# Varying an antibody interface against Rof

The antibody Fv studied here covers a patch of strands and loops on Rof, a transcriptional antiterminator from Gammaproteobacteria. Its light-chain domain, VL, faces an arginine-rich area. Its heavy-chain domain, VH, lies along Rof's C-terminal stretch, which offers nonpolar side chains and exposed backbone for hydrogen bonding.

Rof sequence: MSDNPYQPIACGLHESYQYAVMSRTRLNLTWRDDAGQIHQARVLPIDVVTRNKAEYLIVRDPSGEALTVRLDRILGVINLTTGKNLE

Starting Fv: VH: QVQLVQSGAEVKKPGSSVKVSCKASGYTFTDYGLSWVRQAPGQGLEYLGIINPGFGIANYNEKFKGRVTITADKSTSTAYMELSSLRSEDTAVYYCARMTEEPSEDPDDKDVWGQGTMVTVSS VL: DVVMTQSPLSLPVTLGQPASISCRSSQSLLFDNGDNILYWFQQRPGQSPRRLIYKASNLDSGVPDRFSGSGSGTDFTLKISRVEAEDVGVYYCMQGLTLPYTFGQGTKLEIK

Backbone model:
């Protein structure tokens, strides 16, 4: 799972994540974990980071726990303010 | 004018299935999540789940585990909720809704509810 | 699931008088961004629900200013300063902090 090469996402979508971080926009995030299991959570995006040629979204769930999700593993994102898909 | 128009009332026997449709108009169907909520007679509202037609992904309230299926047909801008193994306690008005956390001047960003579909489950 | 509890469940009110509805949640609805993810809906007889208040205290578009919301964390209140005949219906609070969304039992407002 984690050994799959990172596939860069569209620049426009990357900018949308960065904007959501700056604006403190709540997101409904759907993603696939390393084991292939699908998760969905209501999160606050904290940061977008790059390391080892991969890009990640750092989020905080309602319990205050931080999660790190590789951007190409995200299956879908809803901007909770507008109800609209991020993209 | 954003609208959600639902299929007509249904009377079903226990153990059967029902499929309620919700046709969207006035906005880009694939850009927004669409939720399903029900209301038993004289009771409050209960959330069933949401579909994201743009990504084709649904999430369900675990209470309905294995009985509810939410789908979308992009070509007709129509979402569907199917509830199987019906019981008398599934008698309710079923709503589809496009929900937001804040209002907007943009008509595509408004909360919208369908008119409701009465499903009656009786022997 | 977050449990939402409303009181009263039945609220007869004289026209022109104030009304107040309480909502409590089983856990705090205050999110890290400072928002309380709590909503109020009105359902008139025979109609679909309509949002009145978003994020605990903000009036939705087109909602008369006689409606107001207050509270934070676990305790919230909807107020109508002067009840009008068109306000008859059932009022629900809802939390949107986590899925599934959960609603209070509803408060039926009637003119006595």
């Amino acid at each position: 799972m984690s050994d799959n090469p990172y596939q860069p996402i569209a620049c426009g979508l990357h900018e949308s994540y960065q904007y959501a971080v700056m604006s403190r926009t709540r997101l409904n995030l759907t993603w696939r974990d390393d084991a292939g299991q699908i998760h969905q959570a209501r999160v606050l995006p904290i940061d977008v980071v790059t390391r080892n040629k991969a890009e990640y979204l750092i989020v905080r769930d309602p319990s205050g726990e931080a999660l790190t999700v590789r951007l190409d593993r995200i299956l879908g994102v809803i901007n909770l303010t507008t109800g609209k898909n991020l993209e | 004018q954003v609208q959600l128009v639902q299929s007509g009332a249904e009377v079903k026997k226990p153990g059967s299935s029902v499929k309620v449709s919700c046709k969207a108009s006035g906005y880009t169907f694939t850009d927004y999540g669409l939720s399903w909520v029900r209301q038993a007679p004289g009771q409050g509202l209960e959330y069933l789940g949401i579909i994201n037609p743009g990504f084709g992904i649904a999430n369900y309230n675990e209470k309905f585990k294995g009985r509810v299926t939410i789908t979308a047909d992009k070509s007709t801008s129509t979402a569907y909720m199917e509830l199987s193994s019906l019981r008398s306690e599934d008698t309710a008005v079923y709503y589809c809704a496009r929900m937001t956390e804040e209002p907007s001047e943009d008509p595509d960003d408004k909360d919208v509810w369908g008119q409701g579909t009465m499903v009656t489950v009786s022997s | 699931d977050v449990v939402m509890t409303q009181s009263p469940l039945s609220l007869p009110v004289t026209l022109g008088q104030p009304a107040s509805i309480s909502c409590r949640s089983s856990q705090s609805l205050l999110f890290d961004n400072g928002d309380n993810i709590l909503y109020w809906f009105q359902q008139r007889p025979g109609q679909s629900p309509r949002r009145l208040i978003y994020k605990a205290s903000n009036l939705d578009s087109g909602v008369p200013d006689r409606f107001s919301g207050s509270g934070s964390g676990t305790d919230f209140t909807l107020k109508i300063s002067r009840v009008e005949a068109e306000d008859v219906g059932v009022y629900y609070c809802m939390q949107g902090l986590t899925l599934p969304y959960t609603f209070g039992q509803g408060t039926k407002l009637e003119i006595k």

All structures and binding changes here are computed, not measured: they come from a model assessing predicted interfaces. Binder residues carry the prefix VH or VL, and unprefixed residues belong to Rof. Numbering runs sequentially along each chain and follows no antibody scheme.

## Trial 1: VL F31Y and VL T98E

VL F31 in CDR-L1, which rests against R26, V43, L44 and P62, becomes tyrosine. VL T98 in CDR-L3, which grazes R42 and P62, becomes glutamate. Predicted binding is about the same, and neither change is kept. The tyrosine hydrogen-bonds to the L44 backbone but gives up V43 and P62, perhaps an even trade. The glutamate only brushes P62.

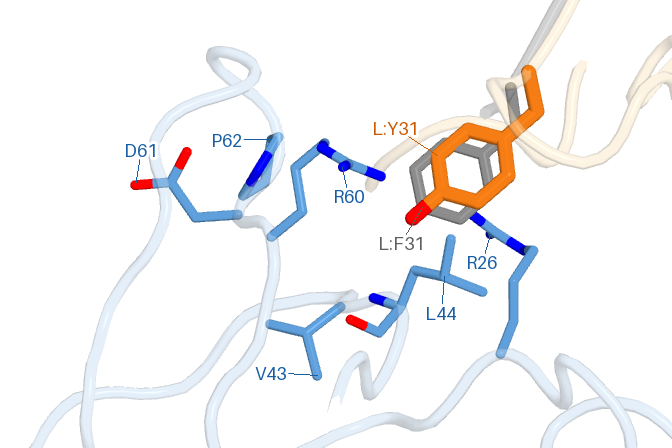
VL F31Y near R26, V43, L44 and P62, with the old side chain gray, the new one orange and Rof residues blue. Throughout, dashed lines are the polar contacts of just the one model drawn; the text follows the consensus of the predictions, so the two can differ.

## Trial 2: VH I57G

In CDR-H2, VH I57 lies against Rof's T30 and L75. Replacing it with glycine is predicted to weaken binding, so isoleucine stays. The variant cannot be placed reliably on Rof, which leaves lost nonpolar contact and a looser loop as possible but unconfirmed causes.

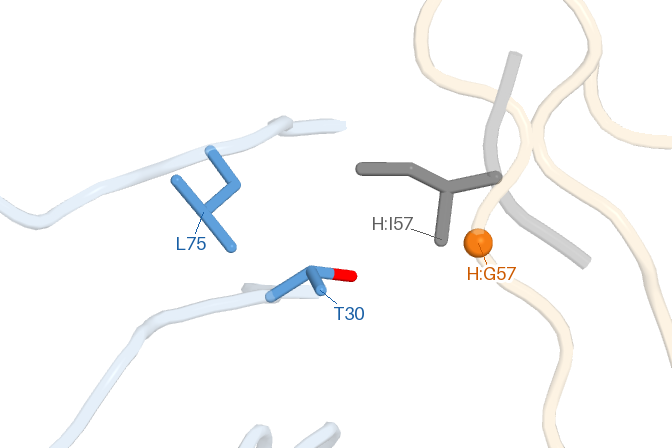
VH I57G beside Rof's T30 and L75.

## Trial 3: VH G54T

Threonine replaces VH G54, a CDR-H2 residue just within reach of N85. The modelled interface holds level, and the change is set aside. The threonine does hydrogen-bond to N85, but such a bond may only repay the cost of taking both partners out of water.

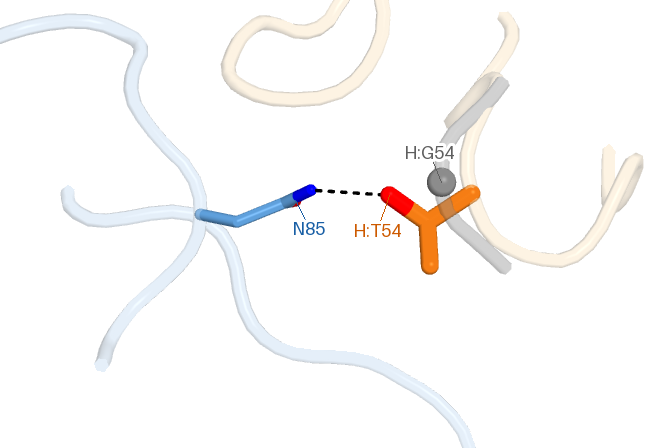
VH G54T beside Rof's N85.

## Trial 4: VL L97I

VL L97 in CDR-L3 meets P62 and hydrogen-bonds to R26 through its backbone. With isoleucine here, the design performs much the same in silico, and leucine remains. Both interactions survive, although VH E101 loses its packing against R26. The two isomers seem to serve equally well.

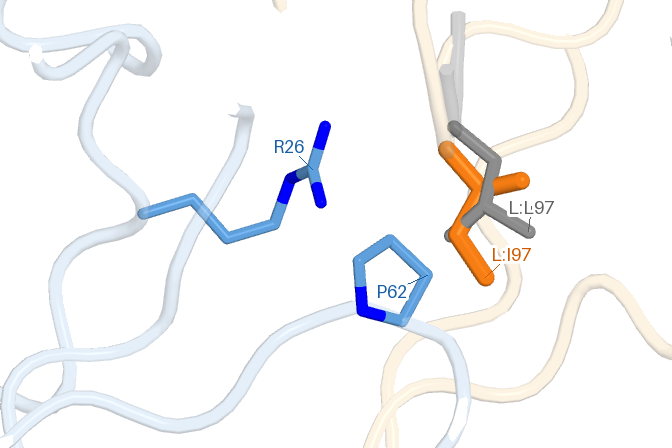
VL L97I with Rof's R26 and P62.

## Trial 5: VH F55K

The ring of VH F55 in CDR-H2 sits against L75, G76 and N85. Exchanging it for lysine has little effect on predicted binding, and the change is dropped. The lysine only skims L75 and E87, while VH I57, VH E102 and VL N33 also shed interactions. The contacts do not explain why these losses cost so little.

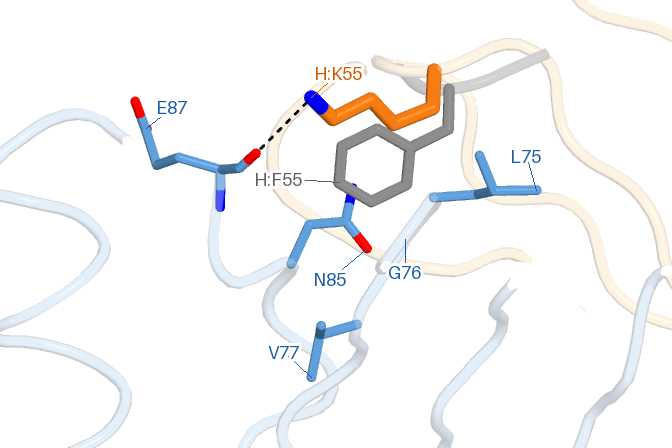
VH F55K near Rof's L75, G76, N85 and E87.

## Trial 6: VH T100Y

VH T100, which contacts T82 from CDR-H3, becomes tyrosine. The modelled interface deteriorates, so threonine is retained. No dependable bound structure emerges. One plausible reading is that an aromatic ring is too bulky for a position so close to Rof's loop.

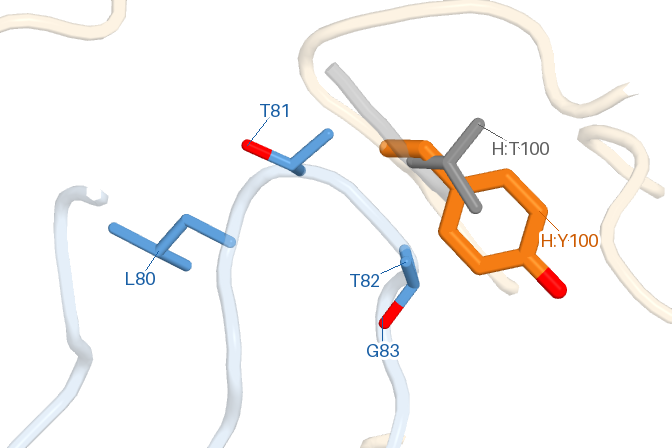
VH T100Y beside Rof's L80, T81, T82 and G83.

## Trial 7: VL I37V and VL T98P

Valine shortens VL I37, a CDR-L1 residue touching R26, and proline replaces VL T98 at the fringe of R42 and P62. The pair roughly matches the best design so far in silico and is not adopted. Valine still reaches R26, and proline settles against P62. Losses elsewhere, including the backbone hydrogen bond from VL D32 to R24, may offset that gain.

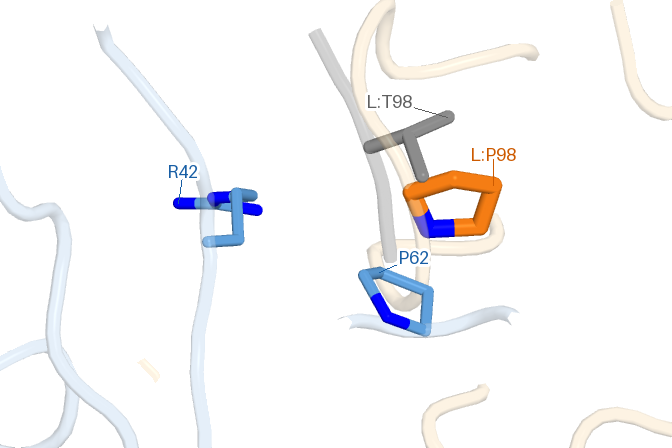
VL T98P with Rof's R42 and P62.

## Trial 8: VL F31W

Tryptophan enlarges the ring that VL F31 presents to R26, V43, L44 and P62. Predicted binding hardly moves, and the starting design stands. The new ring keeps those partners and adds D61, suggesting that more aromatic surface is of little value here.

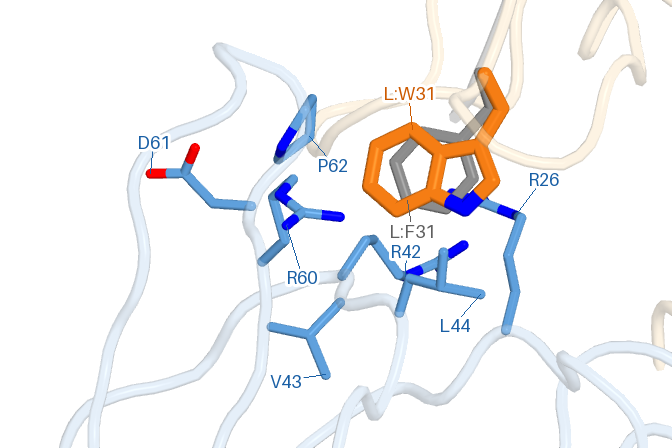
VL F31W among Rof's R26, V43, L44, D61 and P62.

## Trial 9: VH D31T

VH D31 in CDR-H1 leans on K84 and forms a backbone-to-backbone hydrogen bond with N85. Threonine in its place leaves the modelled interface about as favorable as before and is not kept. The K84 contact disappears, as does the bond between VL L97 and R26. The N85 bond persists, and because it needs no particular side chain, it may account for the tolerance.

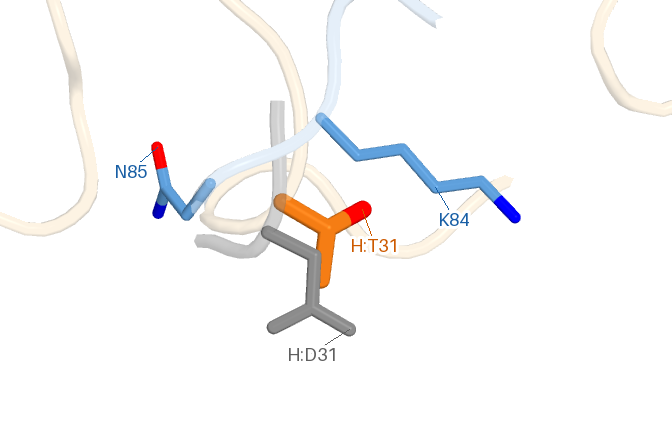
VH D31T beside Rof's K84 and N85.

## Trial 10: VH E102L

In CDR-H3, VH E102 lies against T81, and their backbones share a hydrogen bond. Substituting leucine is predicted to weaken binding greatly, so glutamate stays. The variant's placement is too uncertain to read contacts from. A nonpolar side chain might disturb this acidic loop's shape or solvation, but the original contacts do not explain so large an effect.

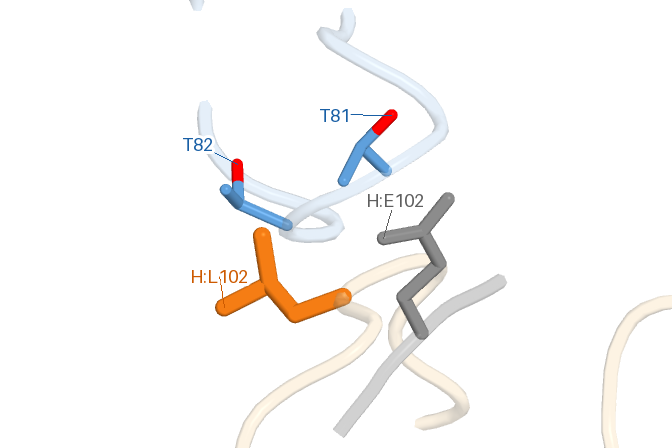
VH E102L near Rof's T81 and T82, with the variant laid onto the earlier design's pose.

## Trial 11: VH G54L and VL Y101D

VH G54, in marginal contact with N85, becomes leucine. VL Y101 in CDR-L3, which rests on R42 and hydrogen-bonds to it, becomes aspartate. This variant outperforms the starting design in silico, and both changes carry forward.

The aspartate forms a salt bridge with R42, while the leucine still only grazes N85. Elsewhere, VL L99 gains contact with Q40 and VH E101 loses packing against R26. Charge pairing is an appealing explanation, but neither change is tested alone, so the credit belongs to the pair.

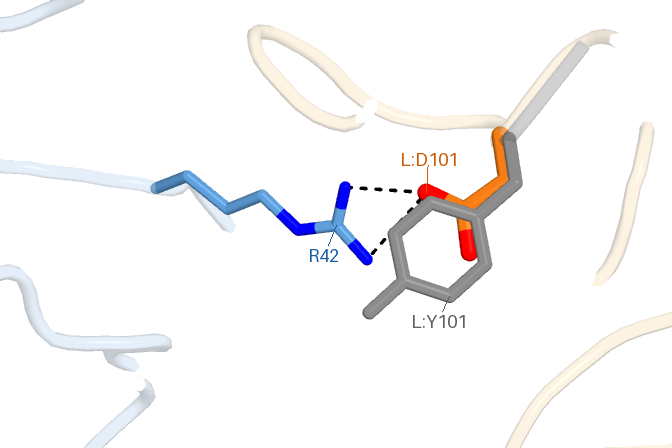
VL Y101D beside Rof's R42.

## Trial 12: VL F31D

Aspartate replaces VL F31, whose ring spans R26, V43, L44 and P62. The modelled interface improves, making this the best design so far. The aspartate touches only R26, but neighboring VL D32 now reaches L44 and VL N33 gains a hydrogen bond to R24.

Neither the tyrosine variant nor the tryptophan variant offers a predicted gain. A small acidic residue may better suit the positive charge of R24, R26 and R60 and let the loop settle, although it forms no salt bridge itself.

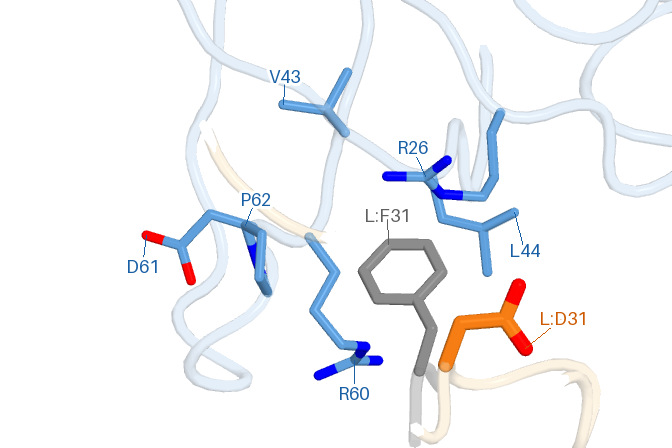
VL F31D among Rof's R26, V43, L44, R60 and P62.

## Trial 13: VH E102Q and VL L97Q

Glutamine replaces both VH E102, which contacts T81, and VL L97, which meets P62 and bonds to R26 through its backbone. The variant underperforms in silico and is discarded. VH Q102 still touches T81, but VL Q97 loses the hydrogen bond and only skirts R26, R42 and P62. VL D31 also parts from R26. The cause could be a loosened CDR-L3, the charge removed from CDR-H3, or both.

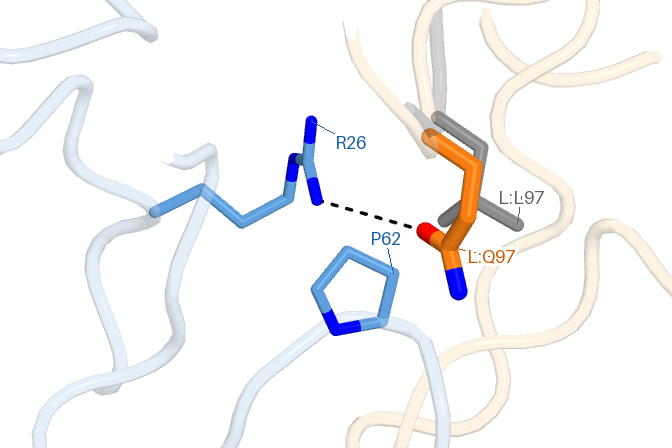
VL L97Q with Rof's R26 and P62.

## Trial 14: VH E101V

VH E101 in CDR-H3 forms a salt bridge with R26 and holds L80 through packing and a backbone hydrogen bond. With valine here, the modelled interface deteriorates sharply, and glutamate is kept. Valine makes none of those interactions and merely brushes T82 and G83, while VH T100 loses T82 and VL T98 loses P62. The glutamate probably anchors the loop, using a reach and charge that valine lacks.

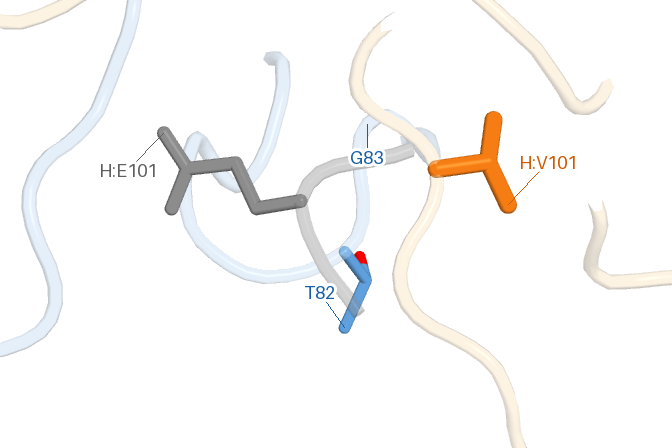
VH E101V near Rof's T82 and G83, with the old binder laid onto the new pose.

## Trial 15: VH P53T

VH P53 in CDR-H2 has no consistent contact with Rof. Changing it to threonine is predicted to strengthen binding, and the change joins the best design so far. The threonine hydrogen-bonds to N85, as the backbones of VH Y32 and VH G33 now do too, and VH I50 meets I78. Meanwhile, VH F55 eases away from L75 and G76, and VL D31 from R26. Trading proline's rigid ring for a hydroxyl-bearing side chain may let CDR-H1 and CDR-H2 close around N85.

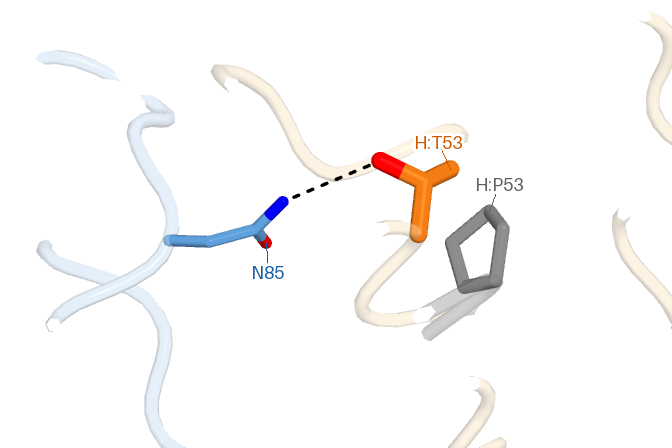
VH P53T beside Rof's N85.

## Trial 16: VH I50A

Alanine trims VH I50, the CDR-H2 residue now resting on I78. In silico, the variant underperforms the best design so far, so isoleucine remains. Alanine makes no lasting contact, and VH N59 loses its hydrogen bonds to Rof's N28 and T30, although VH I57 picks up G76. The larger side chain likely both covers I78 and helps position its neighbors.

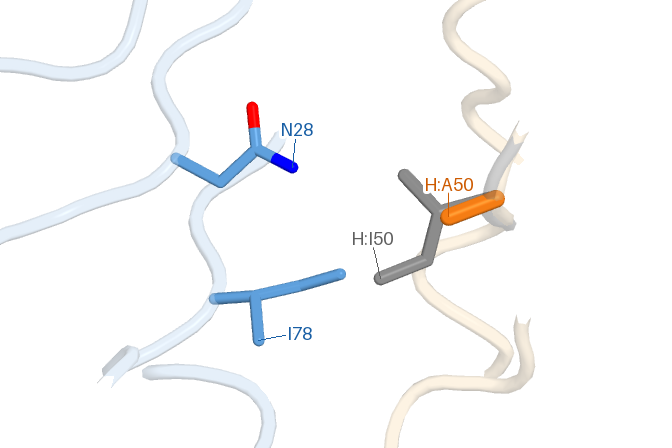
VH I50A with Rof's N28 and I78.

## Trial 17: VH G33Q and VH D109Y

VH G33 in CDR-H1, whose backbone bonds to G83 and N85, becomes glutamine. VH D109 in CDR-H3, now in a salt bridge with K84, becomes tyrosine. Together they are predicted to weaken binding, and neither is retained.

The glutamine keeps the G83 bond and reaches N28 and I78, but backbone bonds to N85 from this position and VH Y32 vanish, and VH I50 leaves I78. The tyrosine finds no stable partner. Crowding near N85 and the missing salt bridge could each contribute.

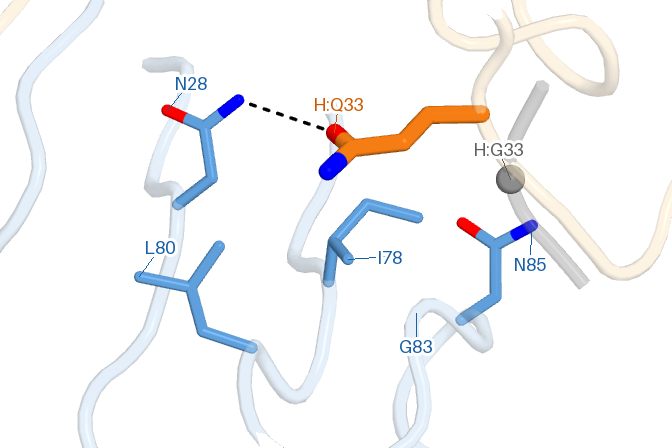
VH G33Q among Rof's N28, I78, G83 and N85.

## Trial 18: VH F55M

Methionine replaces VH F55, which by now only grazes L75, G76 and L86. Predicted binding is essentially unchanged, and phenylalanine stays. Methionine sits just as loosely by L75 and G76. Together with the lysine result, this suggests that the side chain contributes little.

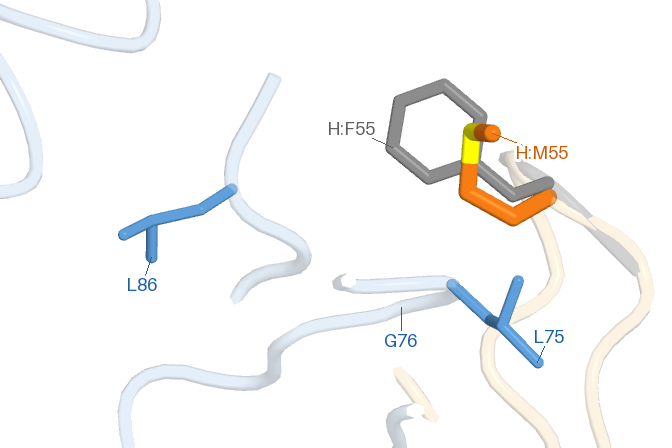
VH F55M near Rof's L75, G76 and L86.

## The resulting design

The best design overall is that of trial 15, carrying VH P53T, VH G54L, VL F31D and VL Y101D. It outperforms the starting design in silico by a wide margin, and its interface is predicted with confidence.

Final Fv: VH: QVQLVQSGAEVKKPGSSVKVSCKASGYTFTDYGLSWVRQAPGQGLEYLGIINTLFGIANYNEKFKGRVTITADKSTSTAYMELSSLRSEDTAVYYCARMTEEPSEDPDDKDVWGQGTMVTVSS VL: DVVMTQSPLSLPVTLGQPASISCRSSQSLLDDNGDNILYWFQQRPGQSPRRLIYKASNLDSGVPDRFSGSGSGTDFTLKISRVEAEDVGVYYCMQGLTLPDTFGQGTKLEIK

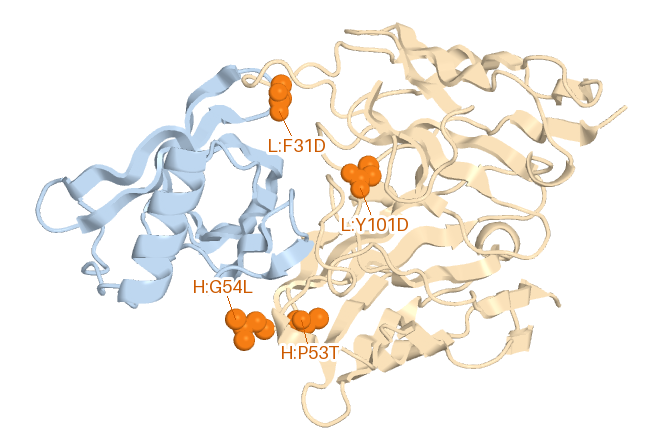
The final complex, with Rof pale blue, the Fv pale orange and side chains that differ from the start as orange spheres.

## What Rof wants from a binder

The predictions favor acidic side chains opposite Rof's basic ones: VH E101 with R26, VL D101 with R42, VL D32 with R60 and VH D109 with K84. Of these, only VH E101 is tested by a change of its own. Aspartate is also preferred to an aromatic ring at VL position 31, apparently for its effect on the surroundings.

Along the C-terminal stretch, the model favors backbone hydrogen bonds to L80, T81, G83 and N85, with a small polar residue, VH T53, beside N85. Nonpolar bulk is useful at VH I50, over I78, and at VH I57, over Rof's T30 and L75. Either leucine or isoleucine suits VL position 97, next to P62, and VH positions 31 and 55 tolerate the replacements tried.

The predictions argue against nonpolar substitutes for VH E101 or VH E102, a large ring at VH T100, and cutting back VH I50 or VH I57. On the weaker evidence of paired changes, they also favor keeping VH G33 small, VH D109 acidic and VL L97 nonpolar.